User: The target is a bacterial SRPBCC family protein: MTQRSVVHGTFTLERIYPASPERVFSAWADQKSKARWFAIVERWEILEYRLDFQVGGREIWRGGPQGETVHRNETIFRDIVPNRRIIYAYDMFVGDTRHSVSLATVLFEPHAEGTRLTFTEQGAYLDGVSDGPEGRLHGWGVLLDSLTTEVAGGLASG

The starting minibinder is: GITKEKALEKFKKAASKYEFPEKEKLIKVFEELLKTGDIKKLAKEMLKVLKKNGLKRYTIAALVSLAFDLYFAVKDN

Here is the predicted structure of the unmutated complex.
Amino acid sequence: MTQRSVVHGTFTLERIYPASPERVFSAWADQKSKARWFAIVERWEILEYRLDFQVGGREIWRGGPQGETVHRNETIFRDIVPNRRIIYAYDMFVGDTRHSVSLATVLFEPHAEGTRLTFTEQGAYLDGVSDGPEGRLHGWGVLLDSLTTEVAGGLASG
Amino acid sequence: GITKEKALEKFKKAASKYEFPEKEKLIKVFEELLKTGDIKKLAKEMLKVLKKNGLKRYTIAALVSLAFDLYFAVKDN
Repeated sequence: MTQRSVVHGTFTLERIYPASPERVFSAWADQKSKARWFAIVERWEILEYRLDFQVGGREIWRGGPQGETVHRNETIFRDIVPNRRIIYAYDMFVGDTRHSVSLATVLFEPHAEGTRLTFTEQGAYLDGVSDGPEGRLHGWGVLLDSLTTEVAGGLASG
Repeated sequence: GITKEKALEKFKKAASKYEFPEKEKLIKVFEELLKTGDIKKLAKEMLKVLKKNGLKRYTIAALVSLAFDLYFAVKDN
């Protein structure tokens, strides 16, 4: 019997990337680039990834371990300031079960010859089935590390 | 900020958690990054060493991310 509950949490992650704000931002805006650092998960099957990067646009990610229950993220973009800010809401599902609803804010600021990125999530983590704010923070930490390799080594730029 | 010496110490400690043949080469690449600031060249070299040594994708990502967090911490002095 699933007990109905909500845990609320807010967390912030910060990374300094060795690339311009324009390059780092493009890795969030461009479907091919974002697929490499965000959508591809080691040893997981990617069933669907689509990105409509505009206010009111949606991002759909579906995947999971081979032969297991499908994980699904559904995003809607609420605010976009080119090269400076992205705000979006996203739902996370495992199978038919909603695990969380979150608001995410991504800020991009010049920092020396690189970019300071600040990722803030404010989430509602549901019914004890979610990884909670601590697990979500860890998962985004892994993703933001992967963004480093995308912007540092994916393009030869001088 | 932190000193270059402290940054190198932290990077060596993080790398020591993993076993791979070219760990010393990776550390030398990071040292060169701290000395020259040639981000684009040395980011590519760091990734090349890590990928060649068969490290897992997320381990590579974590080490490269740490390297640049430390580099920029030194630059903030």

Where do they meet?

Advisor: The binder's third and fourth helices lie against a target helix bearing Asp145, Thr148, Thr149 and Ala152, and reach the neighboring target residues Ile16, Pro18 and His111 to Gly114. All structures and binding outcomes here come from computation, not measurement. Each mutant is compared with the working design, the best one so far.

User: What happens with binder Ile39 to Lys, Lys56 to Arg and Ala61 to Lys? Ile39 rests on the target's Pro18 and Glu113, Lys56 grazes its Glu42, and Ala61 sits against its Asp145.

Advisor: Predicted binding is sharply reduced, and no reliable complex emerges. Lysine may be too long for position 61 or too polar for 39, but the effects cannot be separated.

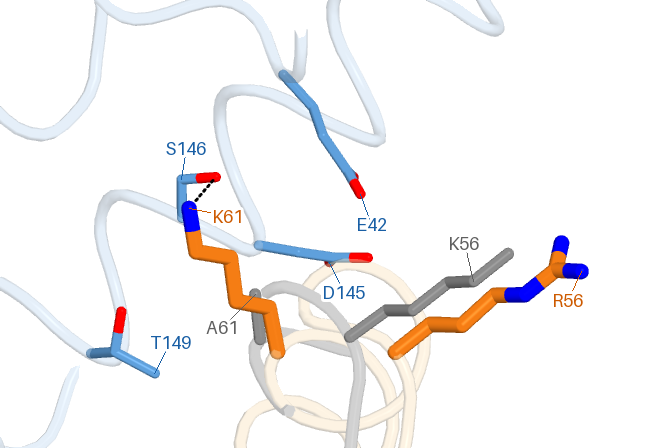
Binder Ala61 to Lys and Lys56 to Arg near target Glu42, Asp145 and Thr149, with old side chains gray, new ones orange and target residues blue. These views use one predicted model apiece and draw its polar contacts as dashes; some don't hold up in repeat predictions, and the text doesn't count them.

User: Binder Ile60 only brushes the target's Thr149. What about Ile60 to Tyr?

Advisor: This mutant underperforms in silico, and its placement is uncertain. A rigid aromatic ring may fit poorly at the edge of the target helix.

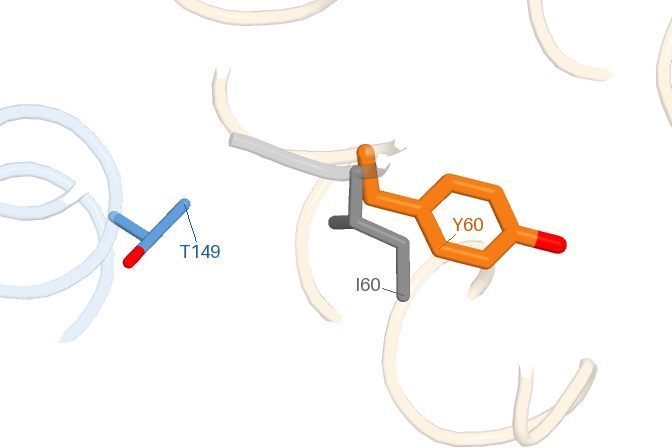
Binder Ile60 to Tyr beside target Thr149.

User: And Phe68 to Trp, where the binder's ring lies on the target's Pro18?

Advisor: The change is predicted to be strongly deleterious, leaving no trustworthy pose. Aromatic rings pack well on proline, but tryptophan's larger ring system probably exceeds the available space.

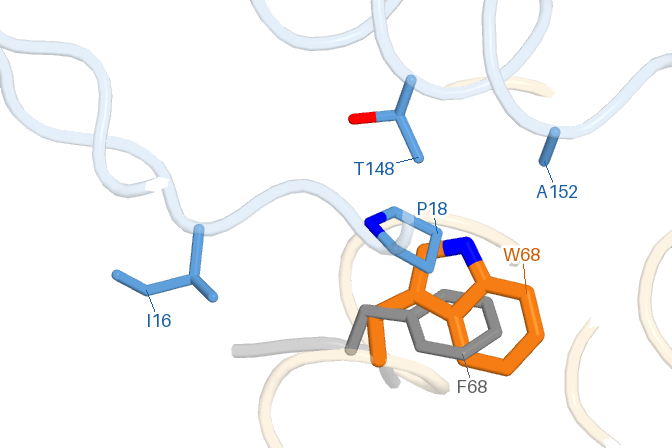
Binder Phe68 to Trp among target Ile16, Pro18, Thr148 and Ala152.

User: Binder Leu47 leans on the target's Thr149, and Tyr71 hydrogen-bonds to its Glu113. How do Leu47 to Asn and Tyr71 to Arg fare?

Advisor: Predicted affinity is much lower, without a dependable binding mode. Arginine could in principle pair with the glutamate, while asparagine gives up nonpolar packing and suits helices poorly. Either change could be responsible.

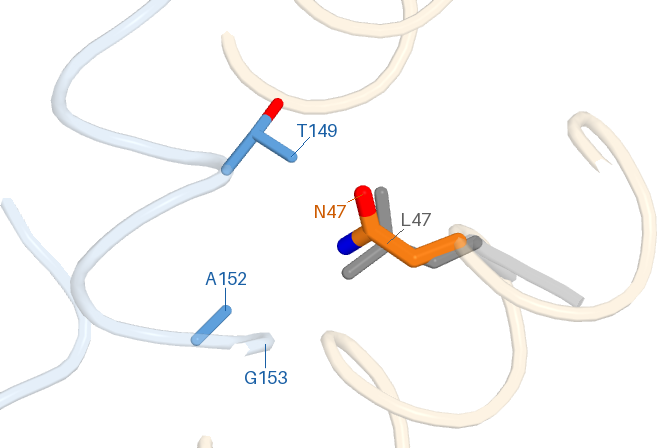
Binder Leu47 to Asn near target Thr149, Ala152 and Gly153.

User: What does binder Phe72 to Tyr do? The ring nestles among the target's Ile16, Pro18, His111, Ala112 and Gly114.

Advisor: It is computed to be unfavorable, and the binder is not placed convincingly. The added hydroxyl may lack room or a hydrogen-bond partner in this pocket.

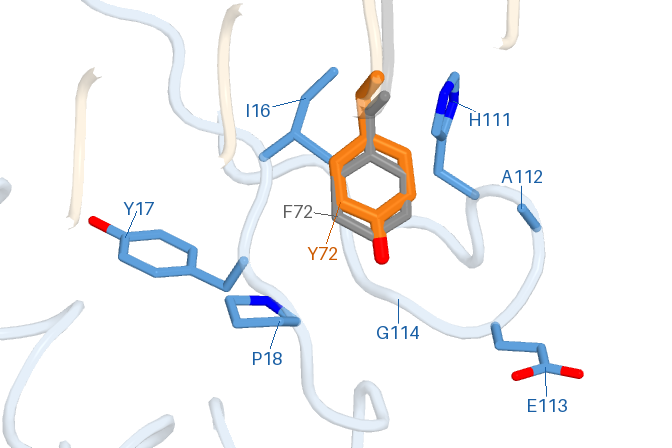
Binder Phe72 to Tyr amid target Ile16 to Pro18 and His111 to Gly114.

User: Suppose binder Ile39, against the target's Pro18 and Glu113, is changed alone, Ile39 to Phe?

Advisor: That underperforms badly in silico, with no settled pose. Both residues are hydrophobic, so size or shape is the likely difficulty.

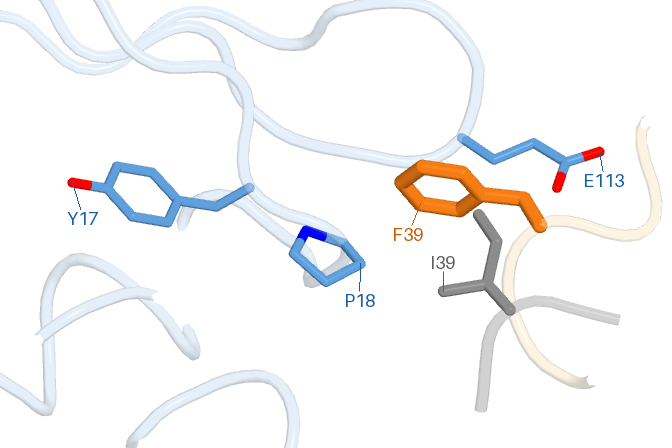
Binder Ile39 to Phe near target Tyr17, Pro18 and Glu113.

User: Consider binder Gly37 to Leu, Val64 to Asn and Ser65 to Leu. Gly37 skims the target's Glu113, Val64 covers its Thr148 and Thr149, and Ser65 touches Thr148 and hydrogen-bonds to Asp145.

Advisor: Together they are computed to be highly unfavorable, and the complex is poorly defined. Swapping polar and nonpolar character at 64 and 65 plausibly mismatches both, though losing the loop glycine could also matter.

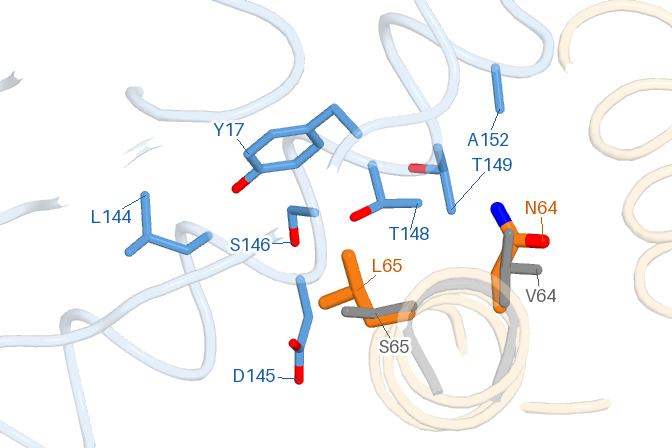
Binder Ser65 to Leu and Val64 to Asn, overlaid on the earlier pose near target Asp145, Thr148 and Thr149.

User: How about binder Tyr58 to Arg with Val64 to Leu? Tyr58 lies on the target's Val142, and Val64 on those two threonines.

Advisor: Predicted binding is improved, and this becomes the working design. Both new residues keep the same partners, although binder Arg57 loses a hydrogen bond to the backbone of target Ile40. Leucine may fill the space better and favors helices more than valine, while arginine may suit the acidic surroundings. Neither can be credited alone.

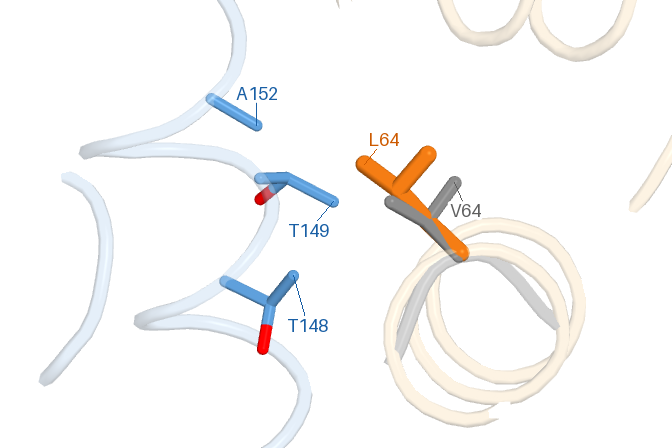
Binder Val64 to Leu against target Thr148, Thr149 and Ala152.

User: What of binder Ala61 to Ser, next to the target's Asp145?

Advisor: The mutant outperforms the working design in silico and replaces it. Ser61 stays against Asp145 and adds a hydrogen bond to target Thr149, while binder Ser65 gains one to target Arg15. A hydroxyl seems to suit this polar spot while adding little bulk.

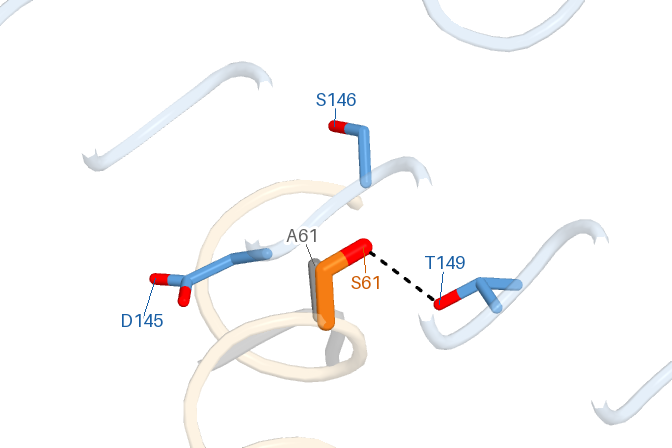
Binder Ala61 to Ser near target Asp145, Ser146 and Thr149.

User: Now take binder Arg57 to Trp, Ser61 to Asn and Asp69 to Tyr. Arg57 touches the target's Ile40 and bonds to its Arg36 backbone, Ser61 contacts Asp145 and Thr149, and Asp69 bonds to the Ile16 backbone.

Advisor: Predicted affinity falls steeply, and no credible arrangement is found. All three hydrogen-bonding residues become larger, so crowding is plausible, but its source is unclear.

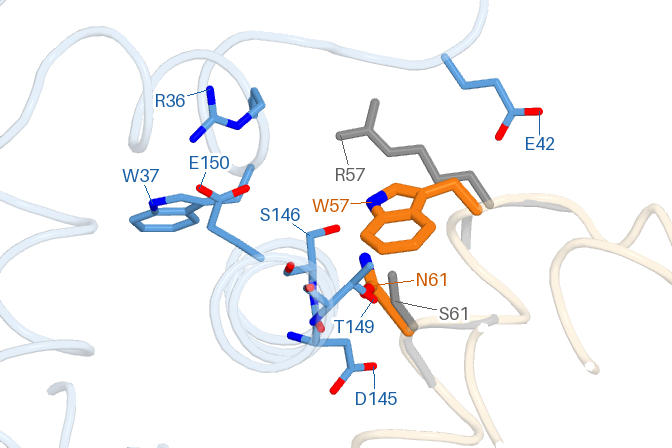
Binder Ser61 to Asn and Arg57 to Trp, overlaid on the earlier pose near target Arg36, Glu42, Asp145 and Thr149.

User: And binder Ser61 to Ala with Asp76 to Asn? They hydrogen-bond to the target's Thr149 and His111, respectively.

Advisor: The pair is predicted to be deleterious. Ala61 still meets target Asp145 but cannot form the bond to Thr149, and Asn76 only grazes His111. Undoing the serine probably contributes, given the earlier comparison at 61, while the share of Asn76 is unknown.

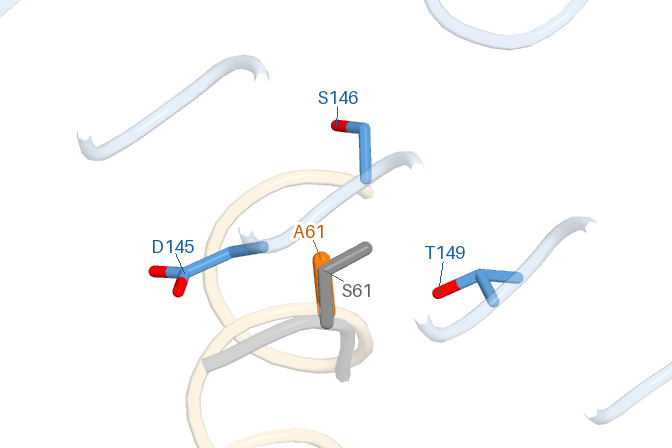
Binder Ser61 to Ala near target Asp145, Ser146 and Thr149.

User: Binder Gly54 sits in a loop with no lasting target contact. What comes of Gly54 to Pro?

Advisor: It is predicted to be beneficial and is carried forward. Pro54 merely brushes target Glu42, but the interface shifts. Binder Lys40 bonds to the backbone of target Gly158, and binder Ala43 and Leu47 gain packing on target Ala152. Meanwhile binder Ile39 leaves target Glu113, Arg57 leaves target Ile40, and Ser61 loses its bond to target Thr149. Proline may stiffen the loop and help position the helices.

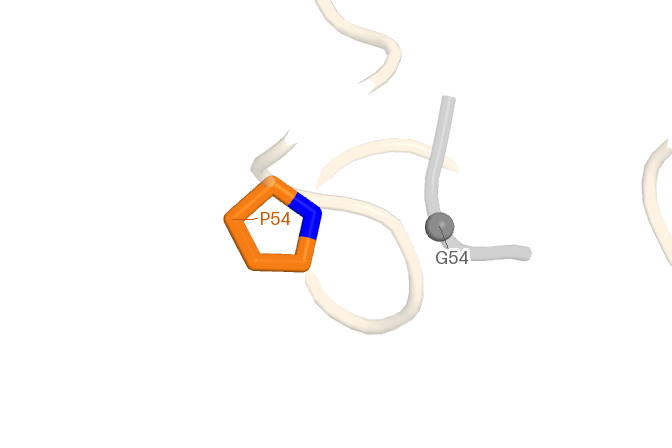
Binder Gly54 to Pro, with the old binder overlaid on the new pose and no target residue near enough to draw.

User: Binder Ala43 now fits against the target's Ala152 and Leu155. What about Ala43 to Phe?

Advisor: Predicted binding is greatly reduced, with no reliable pose. The helices approach closely here, so a ring would probably push them apart.

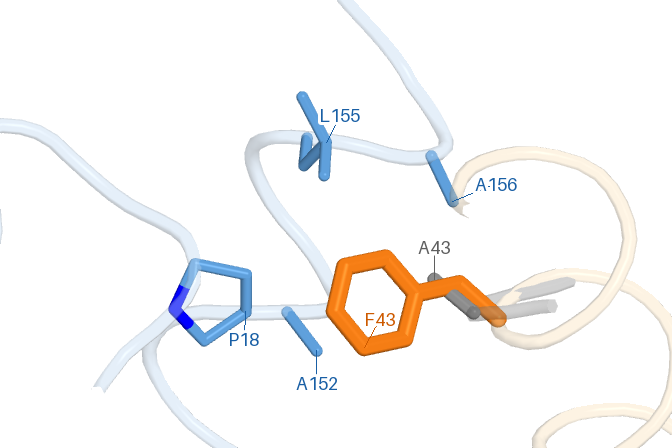
Binder Ala43 to Phe among target Pro18, Ala152, Leu155 and Ala156.

User: What if binder Ile39 to Lys is paired with Asp76 to Asn? Ile39 rests on the target's Pro18, and Asp76 bonds to its His111.

Advisor: This is computed to be very unfavorable. Yet Lys39 keeps Pro18 and forms a salt bridge with target Glu113, Asn76 keeps its hydrogen bond, and binder Ser61 regains its bond to target Thr149. Elsewhere, binder Leu47 loses target Ala152, and Leu50 and Leu64 lose Thr149. The polar gains apparently fail to offset the lost packing, though neither change is isolated.

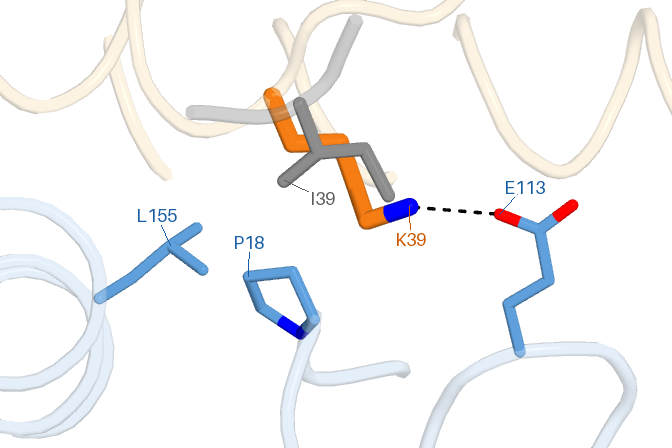
Binder Ile39 to Lys near target Pro18, Glu113 and Leu155.

User: How do binder Lys56 to Glu, Thr59 to Glu and Asp69 to Glu fare? The first two have no persistent target contact, and Asp69 bonds to the backbone of the target's Ile16.

Advisor: Predicted affinity is higher, so all three enter the working design. None of the glutamates holds a steady target contact, and the bond to Ile16 disappears, so contacts do not explain the gain. Glutamate favors helices more than threonine or aspartate does, which might stabilize the binder itself.

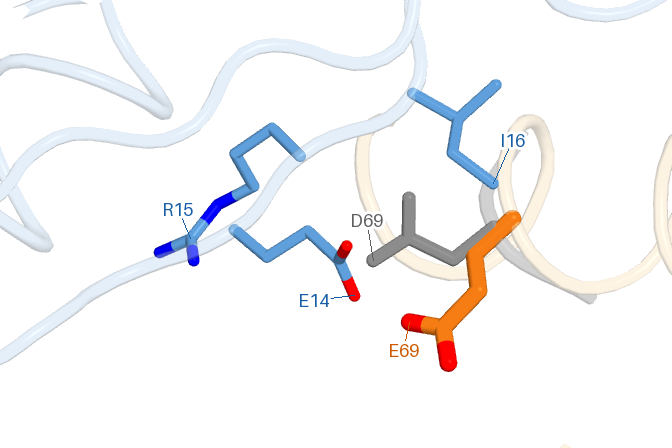
Binder Asp69 to Glu near target Glu14, Arg15 and Ile16.

User: Consider binder Ile39 to Gly, Leu64 to Phe and Phe72 to Met. Ile39 touches the target's Pro18, Leu64 its Thr148 and Thr149, and Phe72 its Ile16, Pro18 and His111 to Gly114.

Advisor: The mutant underperforms by a wide margin in silico. Phe64 additionally reaches target Ala152, but Gly39 only skims target Leu155, and Met72 retains just Ile16. Binder Asp76 also loses its bond to target His111. Lost packing around Pro18 is a likely cause, though no single change can be blamed.

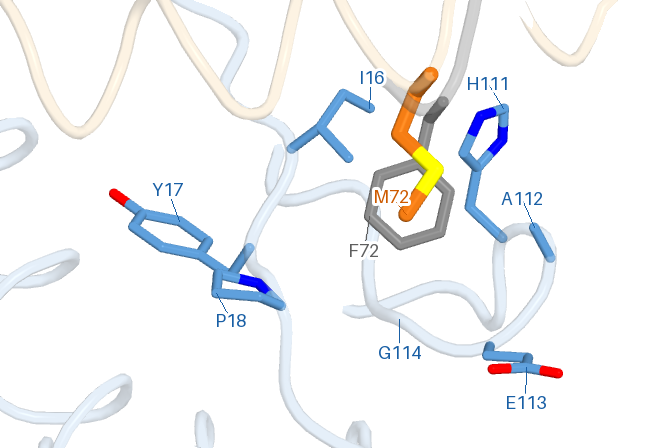
Binder Phe72 to Met amid target Ile16 to Pro18 and His111 to Gly114.

User: And binder Ala43 to Val, Leu55 to Glu and Ser65 to Glu? Ala43 meets the target's Ala152 and Leu155, Leu55 grazes its Arg43, and Ser65 bonds to its Asp145 and Thr148.

Advisor: The combination is predicted to be severely deleterious, and its pose is unresolved. Glu65 could be repelled by target Asp145, and valine could crowd position 43, but these effects cannot be told apart from that of Glu55.

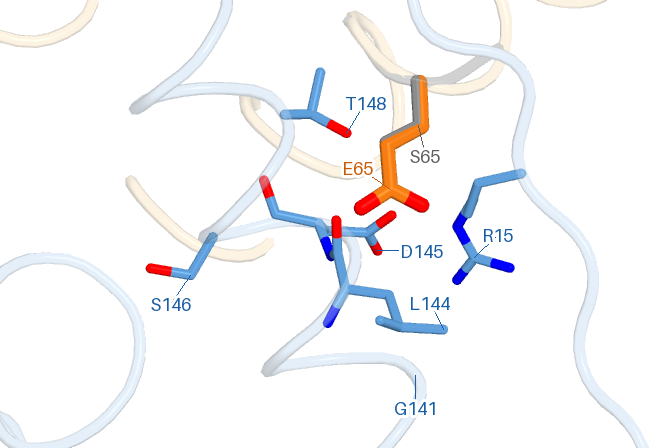
Binder Ser65 to Glu, overlaid on the earlier pose near target Arg15, Asp145 and Thr148.

User: Which design comes out best overall?

Advisor: The mutant that adds the three glutamates does, with a confidently modelled interface and predicted binding far better than at the start. It carries Gly54 to Pro, Lys56 to Glu, Tyr58 to Arg, Thr59 to Glu, Ala61 to Ser, Val64 to Leu and Asp69 to Glu.

Its sequence is: GITKEKALEKFKKAASKYEFPEKEKLIKVFEELLKTGDIKKLAKEMLKVLKKNPLERREISALLSLAFELYFAVKDN

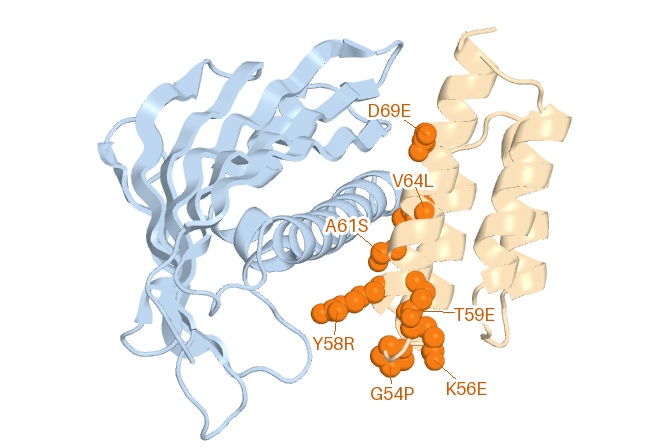
The final complex, with the target pale blue, the binder pale orange and side chains that differ from the start as orange spheres.

User: What does this target want from a binder?

Advisor: The predictions favor closely fitted nonpolar side chains. Binder Phe72 fills the pocket between target Ile16, Pro18 and His111 to Gly114, while Ile39 and Phe68 cover Pro18. Along the target helix, they favor a small Ala43 against Ala152 and Leu155, with binder leucines at 47, 50 and 64 over Ala152, Thr149 and Thr148.

Near target Asp145 they favor small hydroxyl side chains, binder Ser61 and Ser65. At the rim, binder Arg57 bonds to target Thr149, Arg58 lies on Val142, Lys75 pairs with Glu113 and Asp76 bonds to His111. Away from the contacts, proline at binder position 54 is favored, as are the three glutamates taken together.

They disfavor added bulk at binder positions 39, 43, 60, 68 and 72. Less certainly, because the changes come in groups, they argue against large residues at 61 and 65, an acid facing target Asp145, and trading nonpolar packing for a salt bridge.